# Designing a minibinder against a Methylacidiphilum flavoprotein

A cysteine in a surface loop marked one end of the binding site on the target, a predicted flavoprotein from Methylacidiphilum. From there the site ran across a helix bearing arginines and small nonpolar residues to a strand and a second helix.

Target sequence: MIGVLIGTNRVGSKSRLVAAQLVRLYSKLDQKINVIDLGALPKEAWAGTVFKKLPLSILPMVRRTVDCKGLVIVYPEYNGSIPGSLKHYIDILPHPESLARKPVCLVGVARGSSGALRASTHLEAILFYRRAFIYPFPLYLAKIDELLEGKCAIEQENIQKKMLEQATGFLEFVKKSSP

Starting sequence of the 73-residue helical minibinder: GKTSEEIFKEELAKVRKLLEEVKKTGDKKFAKEYEEPVEFAEEQAKIDPEDAVFLIRELKQPGKNYIEEKKKQ

Here is the predicted structure of the unmutated complex.
């Protein structure tokens, strides 16, 4: 089971289209996929009281995150970092079992030329603290509006090849990281 | 609230209307490229309706954008 975490709650984010494309890609590689969509979290997930007691309404999504054997995180760059919603979700995840020794694959998405590079370095530090096994071949999708061209998937062959290479390499990494 | 199955059916109906409009443009390449993800979402709905809802919802705006762009021509 591979989890695909959509690392933003913003409506209309291009990260969502990239995540959907990756779900289809991993499925074609015969992987069972679960989507973890921060945009689907209910309002109570964002209240400070969640740090005292997790609402029953968010437990299914938290369980999807904990139970996946590998986690693909697709995220944009907001204000030079990851979205606040992604950091918040990481903060509410149970420690250590949610991320410790979990293989994690990073896919940064940006309209700018950096491809979410700054957000990626911040996320790496967060995941390292949480003891995740970070797959060392991130994908940085710069100028995402040009890559998508208003379509539902990135069609450029060189980018599709990079996505396939990352996915196949990550699956090998997950397999080798299993106890 | 609505179940994921109910939500999927509602969203699928909207996307199928967009697909029909796409087919009417005569752009067979885009029509196939748009239809393939729709079919994938339909198959996913048999396995995991929550994932299918995510997949089908992301097809609405690309379909709308394409149709709007073609009407300007």
């Amino acid at each position: 089971m591979i989890g695909v975490l959509i690392g933003t709650n913003r409506v209309g984010s291009k990260s969502r289209l990239v995540a959907a494309q990756l779900v289809r890609l991993y499925s074609k590689l015969d992987q069972k996929i679960n989507v973890i969509d921060l945009g689907a979290l209910p309002k109570e997930a964002w209240a400070g009281t969640v740090f005292k007691k997790l609402p029953l309404s968010i437990l299914p999504m938290v369980r999807r995150t904990v139970d996946c054997k590998g986690l693909v995180i697709v995220y944009p760059e907001y204000n030079g970092s990851i979205p606040g919603s992604l950091k918040h979700y990481i903060d509410i995840l149970p420690h250590p079992e949610s991320l410790a020794r979990k293989p994690v694959c990073l896919v940064g998405v940006a309209r700018g030329s950096s491809g979410a590079l700054r957000a990626s370095t911040h996320l790496e530090a967060i995941l390292f603290y949480r003891r995740a096994f970070i797959y060392p071949f991130p994908l940085y999708l710069a100028k995402i509006d040009e890559l998508l061209e208003g379509k539902c998937a990135i069609e450029q062959e060189n980018i599709q090849k990079k996505m396939l290479e990352q996915a196949t390499g990550f699956l090998e990494f997950v397999k080798k990281s299993s106890p | 609230g609505k179940t994921s199955e109910e939500i999927f059916k509602e969203e699928l109906a909207k996307v199928r209307k967009l697909l029909e409009e796409v087919k009417k443009t005569g752009d067979k390449k885009f029509a196939k490229e748009y239809e393939e993800p729709v079919e994938f979402a339909e198959e996913q709905a048999k396995i995991d309706p929550e994932d299918a809802v995510f997949l089908i919802r992301e097809l609405k705006q690309p379909g709308k954008n394409y149709i709007e762009e073609k009407k300007k021509q």

All structures and effects on binding described here were computed, not measured. Each design was made by mutating the incumbent, the best binder up to that point, and was compared with it.

1. Q44Y appeared to impair predicted binding severely. Q44, on binder helix 2, only grazed target I33, and with tyrosine there the binder could not be placed reliably. The ring may have been too large for the space, but the faint original contact did not explain so large a loss. The starting design remained the incumbent.

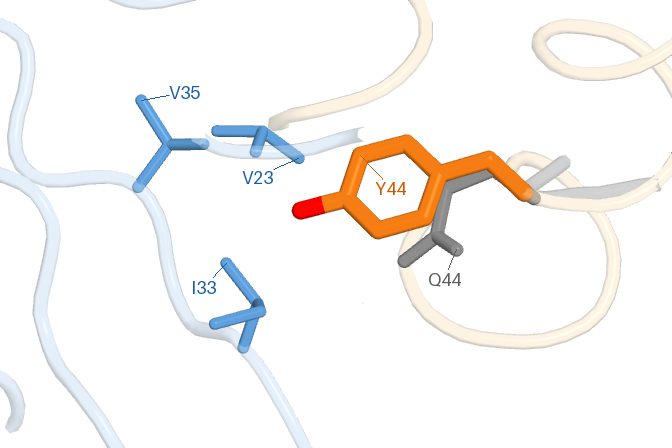
Q44Y is laid onto the earlier pose near target V23, I33 and V35, with the old side chain gray, the new one orange and target residues blue. Each close-up shows one of several predicted models, with close polar atoms joined by dashes; only those that persist from model to model count as bonds in the text.

2. Adding D48N to the binder was expected to make binding tighter. The aspartate, in the loop between binder helices 2 and 3, had formed a salt bridge with target R64, whereas the asparagine hydrogen-bonded to target N34. Binder E50 and D51 also paired with R64, so another carboxylate there was perhaps worth less than a neutral link to the strand. D48N was carried forward.

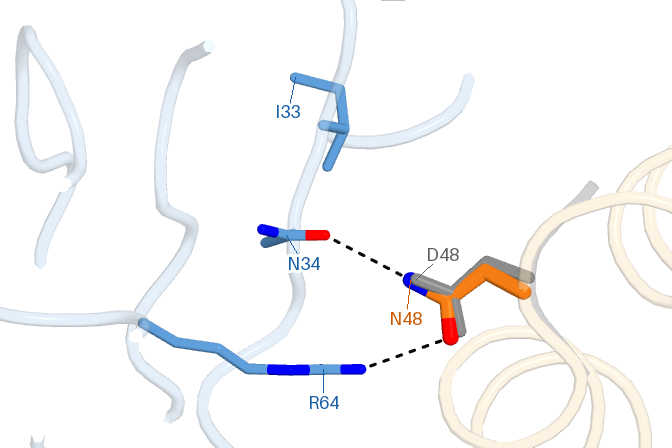
D48N is shown with target I33, N34 and R64.

3. For binding to the target, F40K was predicted to be very harmful. The phenylalanine on binder helix 2 had rested against V23, R24 and S27 of the target helix, and the lysine variant had no dependable binding mode. The likely cost was twofold: a broad nonpolar face was removed, and a positive charge was brought near an arginine. F40 stayed.

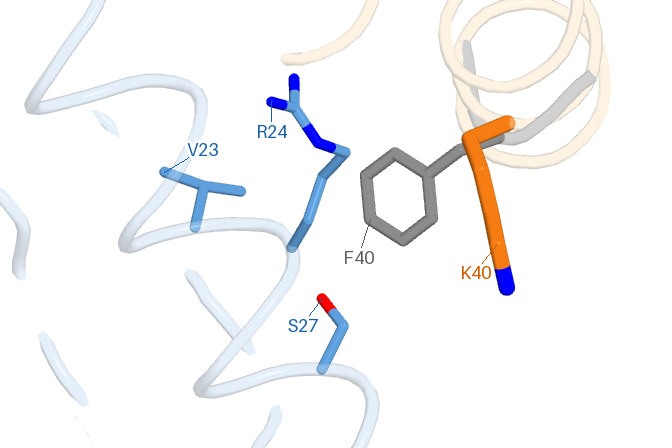
F40K is shown with target V23, R24 and S27.

4. The E33K variant gave a gain in predicted affinity. E33, on binder helix 2, had placed its negative charge close to that of target E155. The lysine lay against E155 and formed a salt bridge with it, so the reversal presumably turned a repulsion into an attraction. The new incumbent carried E33K and D48N.

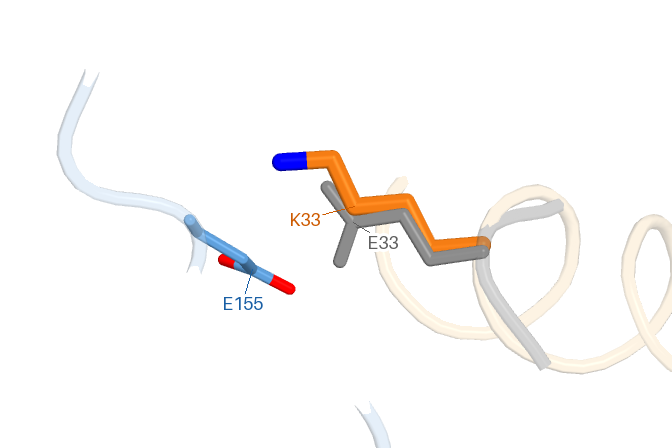
E33K is shown with target E155.

5. With D51L and P62L, the complex was predicted to form far less readily. D51, on binder helix 3, had lain against target N34 and V35, hydrogen-bonded to the V35 backbone and paired with target R64. L51 touched target A20 instead, while binder L62 kept the proline's contacts with target K151 and C152. The whole binder shifted, gaining some packing on target L17 and V35 but losing the links from its own F40, N48 and E50 to target S27, N34 and R64, respectively. Losing the polar hold on the strand may have let it slide, although neither mutation was isolated. Both were discarded.

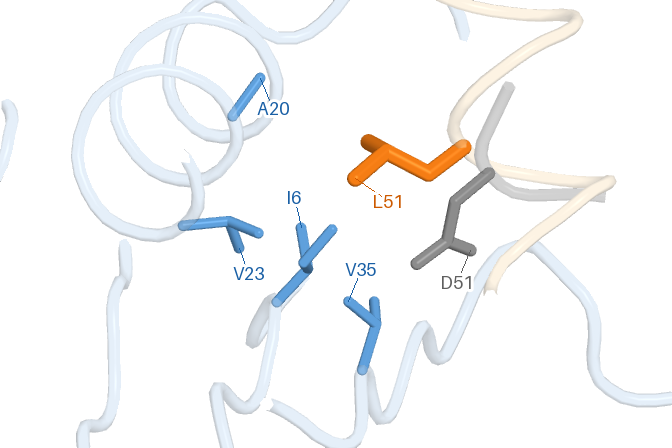
D51L is shown with target I6, A20, V23 and V35, with the old binder laid onto the new pose.

6. F40W together with D51S appeared to weaken modelled binding greatly. No trustworthy arrangement emerged to replace the contacts of binder F40 with the target helix and binder D51 with the strand and target R64. Tryptophan might have been too bulky, or serine too short, but the two effects could not be separated. The incumbent stood.

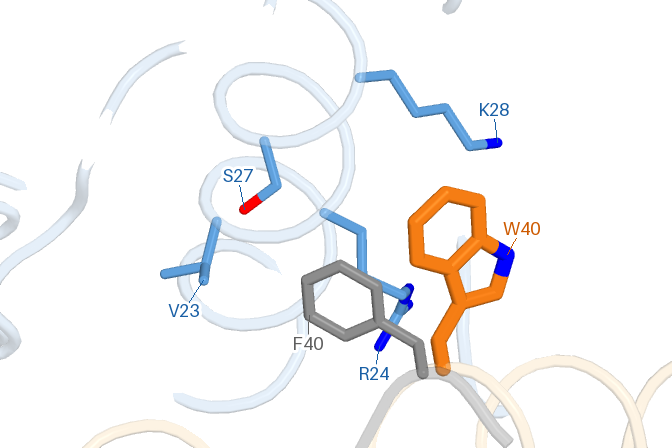
F40W is shown with target V23, R24, S27 and K28.

7. Introducing P62N was expected to make binding much weaker. The proline, in binder helix 3, had nestled against K151 and C152 of the target loop, and with asparagine the binder's position became uncertain. Proline offers a compact nonpolar ring and also constrains the backbone, and either property could have suited this loop. P62 was retained.

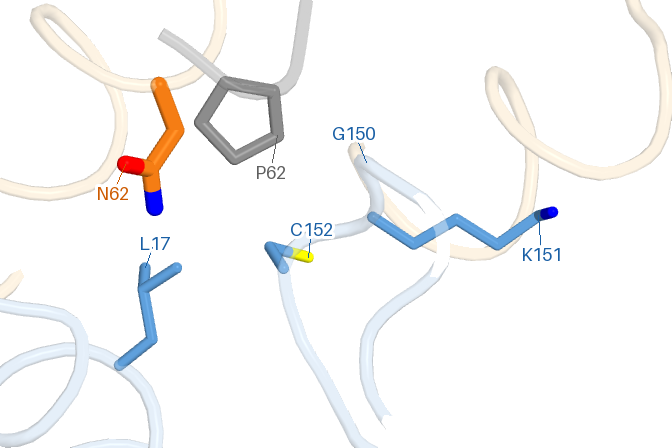
P62N is shown with target L17, G150, K151 and C152.

8. For predicted binding, the pair K33N and F54Q was highly damaging. Binder K33 had paired with target E155, while F54, on binder helix 3, had sat among target I6, R16, A19, A20 and V35. The variant yielded no convincing complex. A polar amide seemed a poor match for that largely nonpolar pocket, but the salt bridge was removed at the same time, so the blame could not be divided. Neither mutation was kept.

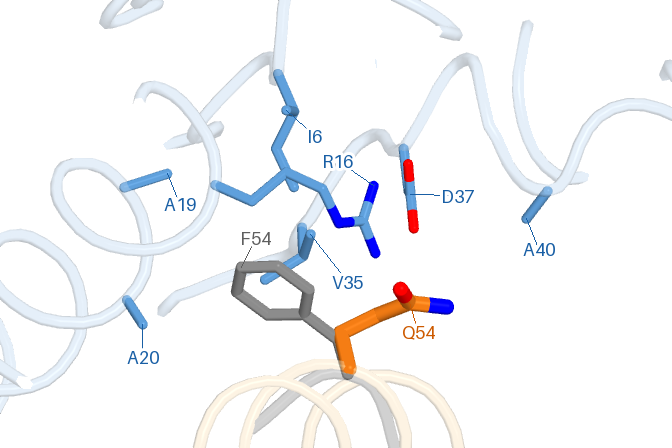
F54Q is laid onto the earlier pose among target I6, R16, A19, A20, V35, D37 and A40.

9. The E58N variant showed a large loss of predicted affinity. The glutamate on binder helix 3 had run alongside target R16 and formed a salt bridge with it. With asparagine, which is shorter and uncharged, the binder could not be positioned with confidence. Reach, charge or asparagine's lower tendency to form a helix could each have mattered. E58 stayed.

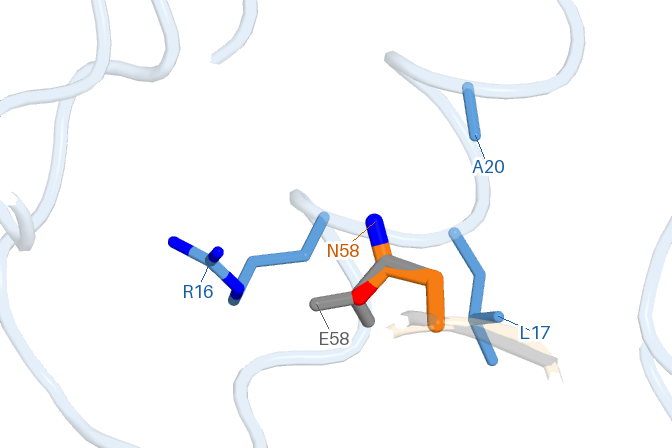
E58N is laid onto the earlier pose beside target R16, L17 and A20.

10. After F40G, the complex was expected to form much less readily. Binder F40 had covered target V23, R24 and S27, whereas glycine made no lasting contact with the target. Glycine added no charge, so this result and F40K together suggested that the packing itself was important, although glycine may also have loosened helix 2. The incumbent was unchanged.

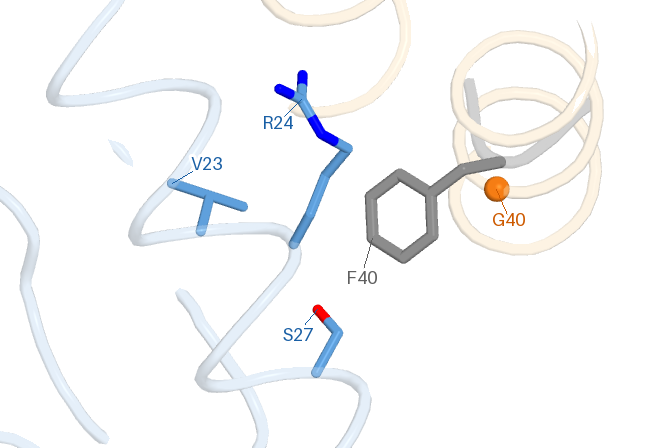
F40G is shown with target V23, R24 and S27.

11. D51L combined with L59A appeared to impair computed binding. Binder L51 gave up the aspartate's polar bonds for packing on target V23 and I33. Further along binder helix 3, L59 had leaned on target C152, which alanine scarcely reached. Binder F30, Y34 and P37 gained contacts with the target loop, but binder F40, N48 and F54 lost theirs with target V23, N34 and R16, respectively. The penalty was smaller than in design 5, which shared D51L, so the accompanying mutation evidently mattered. This pair was also rejected.

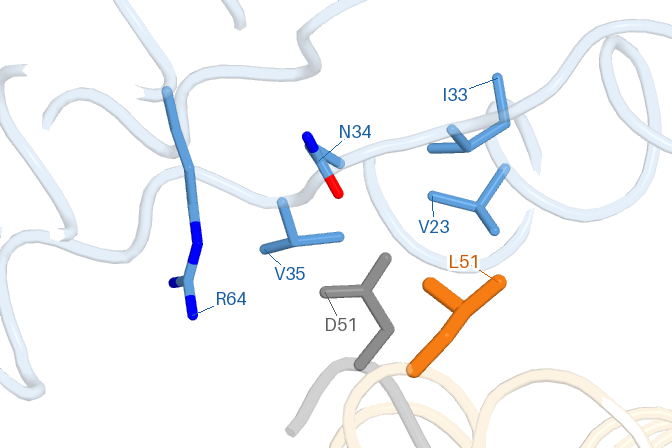
D51L is shown with target V23, I33, N34, V35 and R64.

12. Adding F40M and D51I was predicted to leave binding about the same. Binder M40 still met target R24 and reached K28 in place of V23 and S27. Binder I51 stayed against target N34 and V35, without the aspartate's hydrogen bond or salt bridge. Binder E58 picked up target A20, while binder N48 and F54 let go of target N34 and R16. Preserved packing may have sufficed at both mutated positions, or a gain at one may have hidden a loss at the other. The incumbent kept its place.

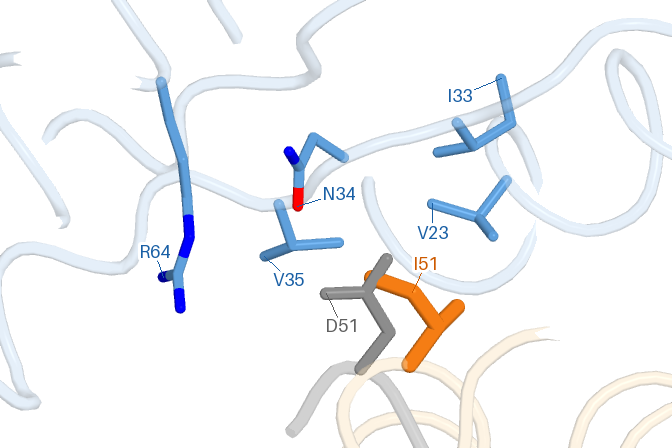
D51I is shown with target V23, I33, N34, V35 and R64.

13. For binding to the target, E50Y with D51N was predicted to be beneficial. Both acids on binder helix 3 had formed salt bridges with target R64. Now Y50 lay against target V35 and R64, and N51 kept the packing on V35 while hydrogen-bonding to the backbone of target I33 and V35. Binder F40 lost touch with target V23, and binder N48 with target N34. An amide can both donate and accept hydrogen bonds, which plausibly suited the exposed strand, and the ring supplied more packing surface. Credit belonged to the pair, and both joined the incumbent.

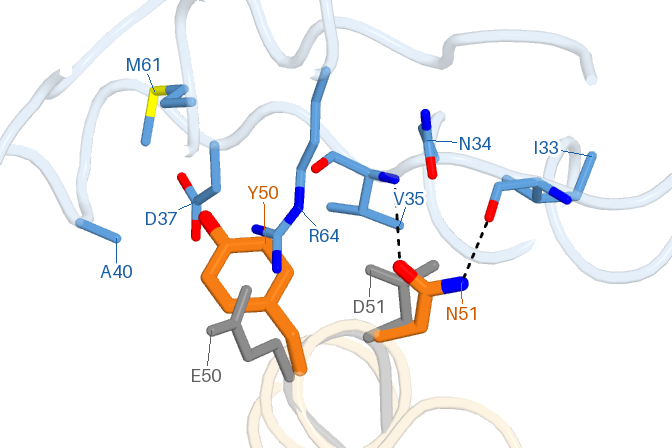
D51N and E50Y are shown with target I33, N34, V35, D37, A40, M61 and R64.

14. The variant with F54W and E58Q roughly matched the incumbent in predicted affinity. Binder W54 occupied the phenylalanine's pocket, losing target R16 but hydrogen-bonding to target D37. Binder Q58 lay against target R16 and A20 without a salt bridge. Among other adjustments, binder Y50 gained a hydrogen bond to target R64, and binder N51 lost its bond to the target V35 backbone. Gains and losses may have cancelled. Beside E58N, the result hinted that length mattered at binder position 58 even without charge. Neither mutation was adopted.

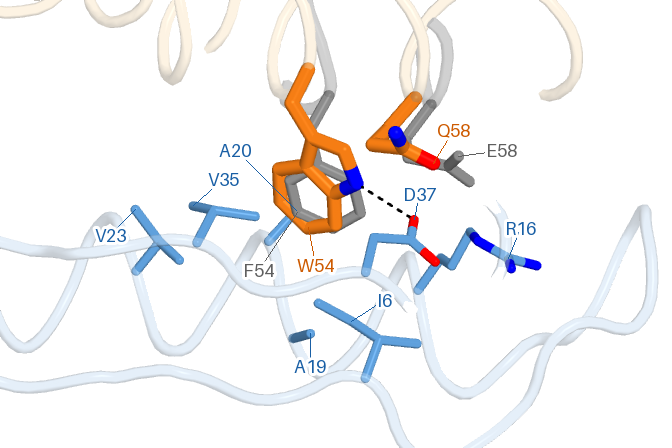
F54W and E58Q are shown with target I6, R16, A19, A20, V23, V35 and D37.

15. With Y66F and E69K, the complex was predicted to form more readily. Neither original residue, late in binder helix 3, had touched the target consistently. Afterwards F66 just brushed target G150, and K69 target E149. Binder Y50 gained a hydrogen bond to target R64, and binder P62 exchanged target K151 for L17. A positive charge near E149 might have helped, but such faint contacts did not clearly account for the improvement or single out either mutation. Both were carried forward.

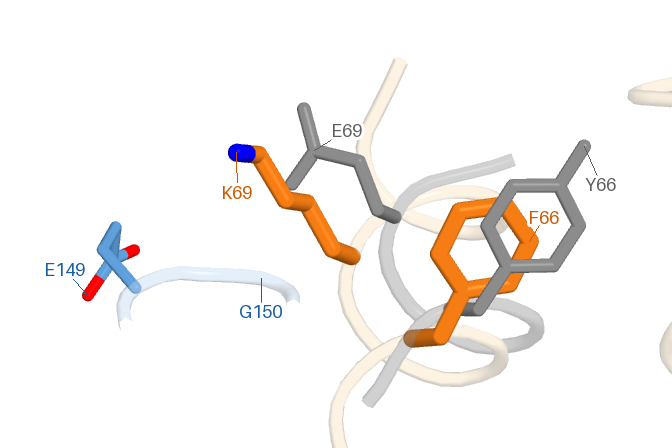
E69K and Y66F are shown with target E149 and G150.

16. E58W appeared to impair predicted binding. The tryptophan still lay against target R16 but could not form the glutamate's salt bridge. Binder L59 also parted from target C152, while binder F54 gained contact with target D37. Glutamine had been tolerated here alongside F54W, so the bulk of the ring may have contributed along with the missing charge. E58 was retained.

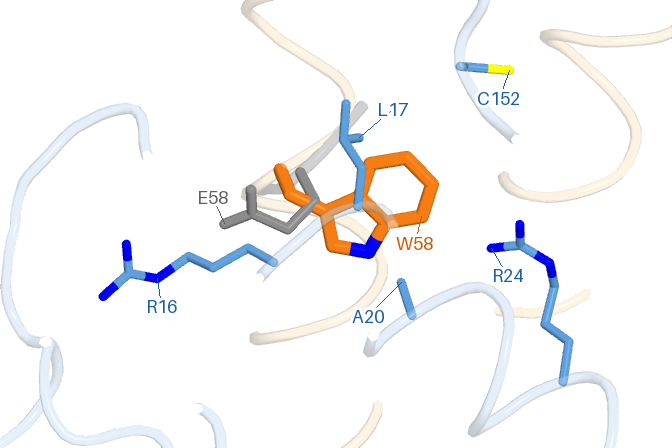
E58W is shown with target R16, L17, A20, R24 and C152.

17. Introducing F54L was expected to make binding far weaker. Leucine still reached target I6 and V35 but no longer met R16, A19 and A20 on the target helix. Binder N51 lost its hydrogen bond to the target V35 backbone, and new contacts made by binder Y34, F40 and N48 did not compensate. Nonpolar character alone seemed insufficient, since spanning the pocket apparently took a side chain as large as an aromatic one. F54 stayed.

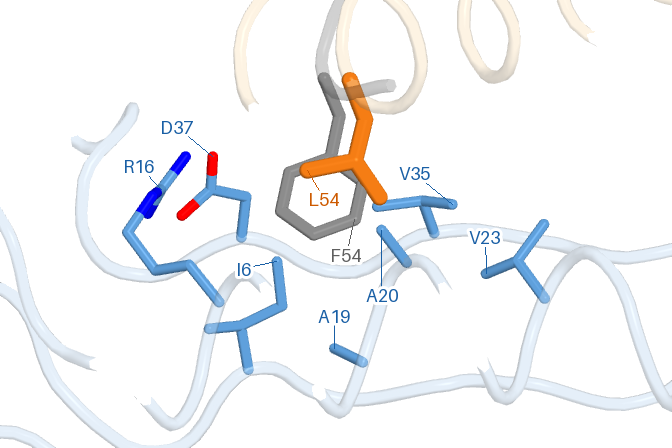
F54L is shown with target I6, R16, A19, A20, V23, V35 and D37.

Design 15 was the best overall, carrying E33K, D48N, E50Y, D51N, Y66F and E69K. It was predicted to bind far better than the starting design, and its interface was modelled with confidence.

Final sequence: GKTSEEIFKEELAKVRKLLEEVKKTGDKKFAKKYEEPVEFAEEQAKINPYNAVFLIRELKQPGKNFIEKKKKQ

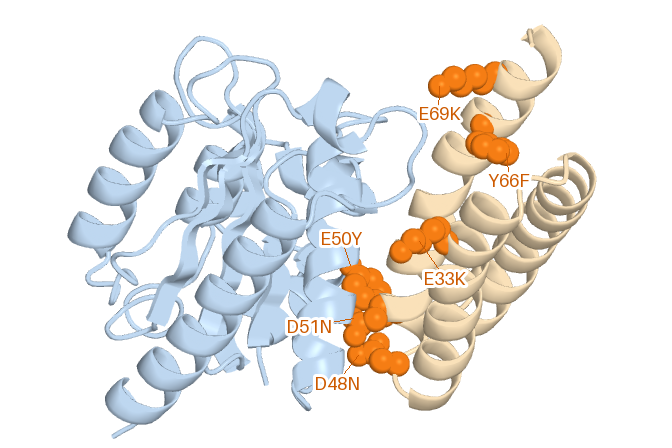
The final complex is shown with the target pale blue, the binder pale orange and the side chains that differ from the start as orange spheres.

For this target, the predictions favored a large aromatic residue at binder position 54, filling the pocket lined by target I6, A19, A20 and V35. Phenylalanine served, and tryptophan was tolerated alongside E58Q. They also favored a substantial nonpolar side chain at binder position 40 against target R24, glutamate at binder position 58 beside target R16, and proline at binder position 62 against target C152. Binder F30, P37, L55 and L59 completed the packing, although none was tested alone.

Around this core, the predictions favored lysine at binder position 33 near target E155, neutral asparagine at binder position 48, and the binder pair Y50 and N51, with the ring on target R64 and the amide bonded to the strand backbone. Salt bridges to R64 appeared dispensable. Binder F66 and K69 were favored together at the rim, for less certain reasons.

The predictions argued against lysine or glycine at binder position 40, tyrosine at 44, a smaller side chain at 54, asparagine or tryptophan at 58, and asparagine at 62. Leucine and serine at binder position 51 also called for caution, though they were seen only in company with other mutations.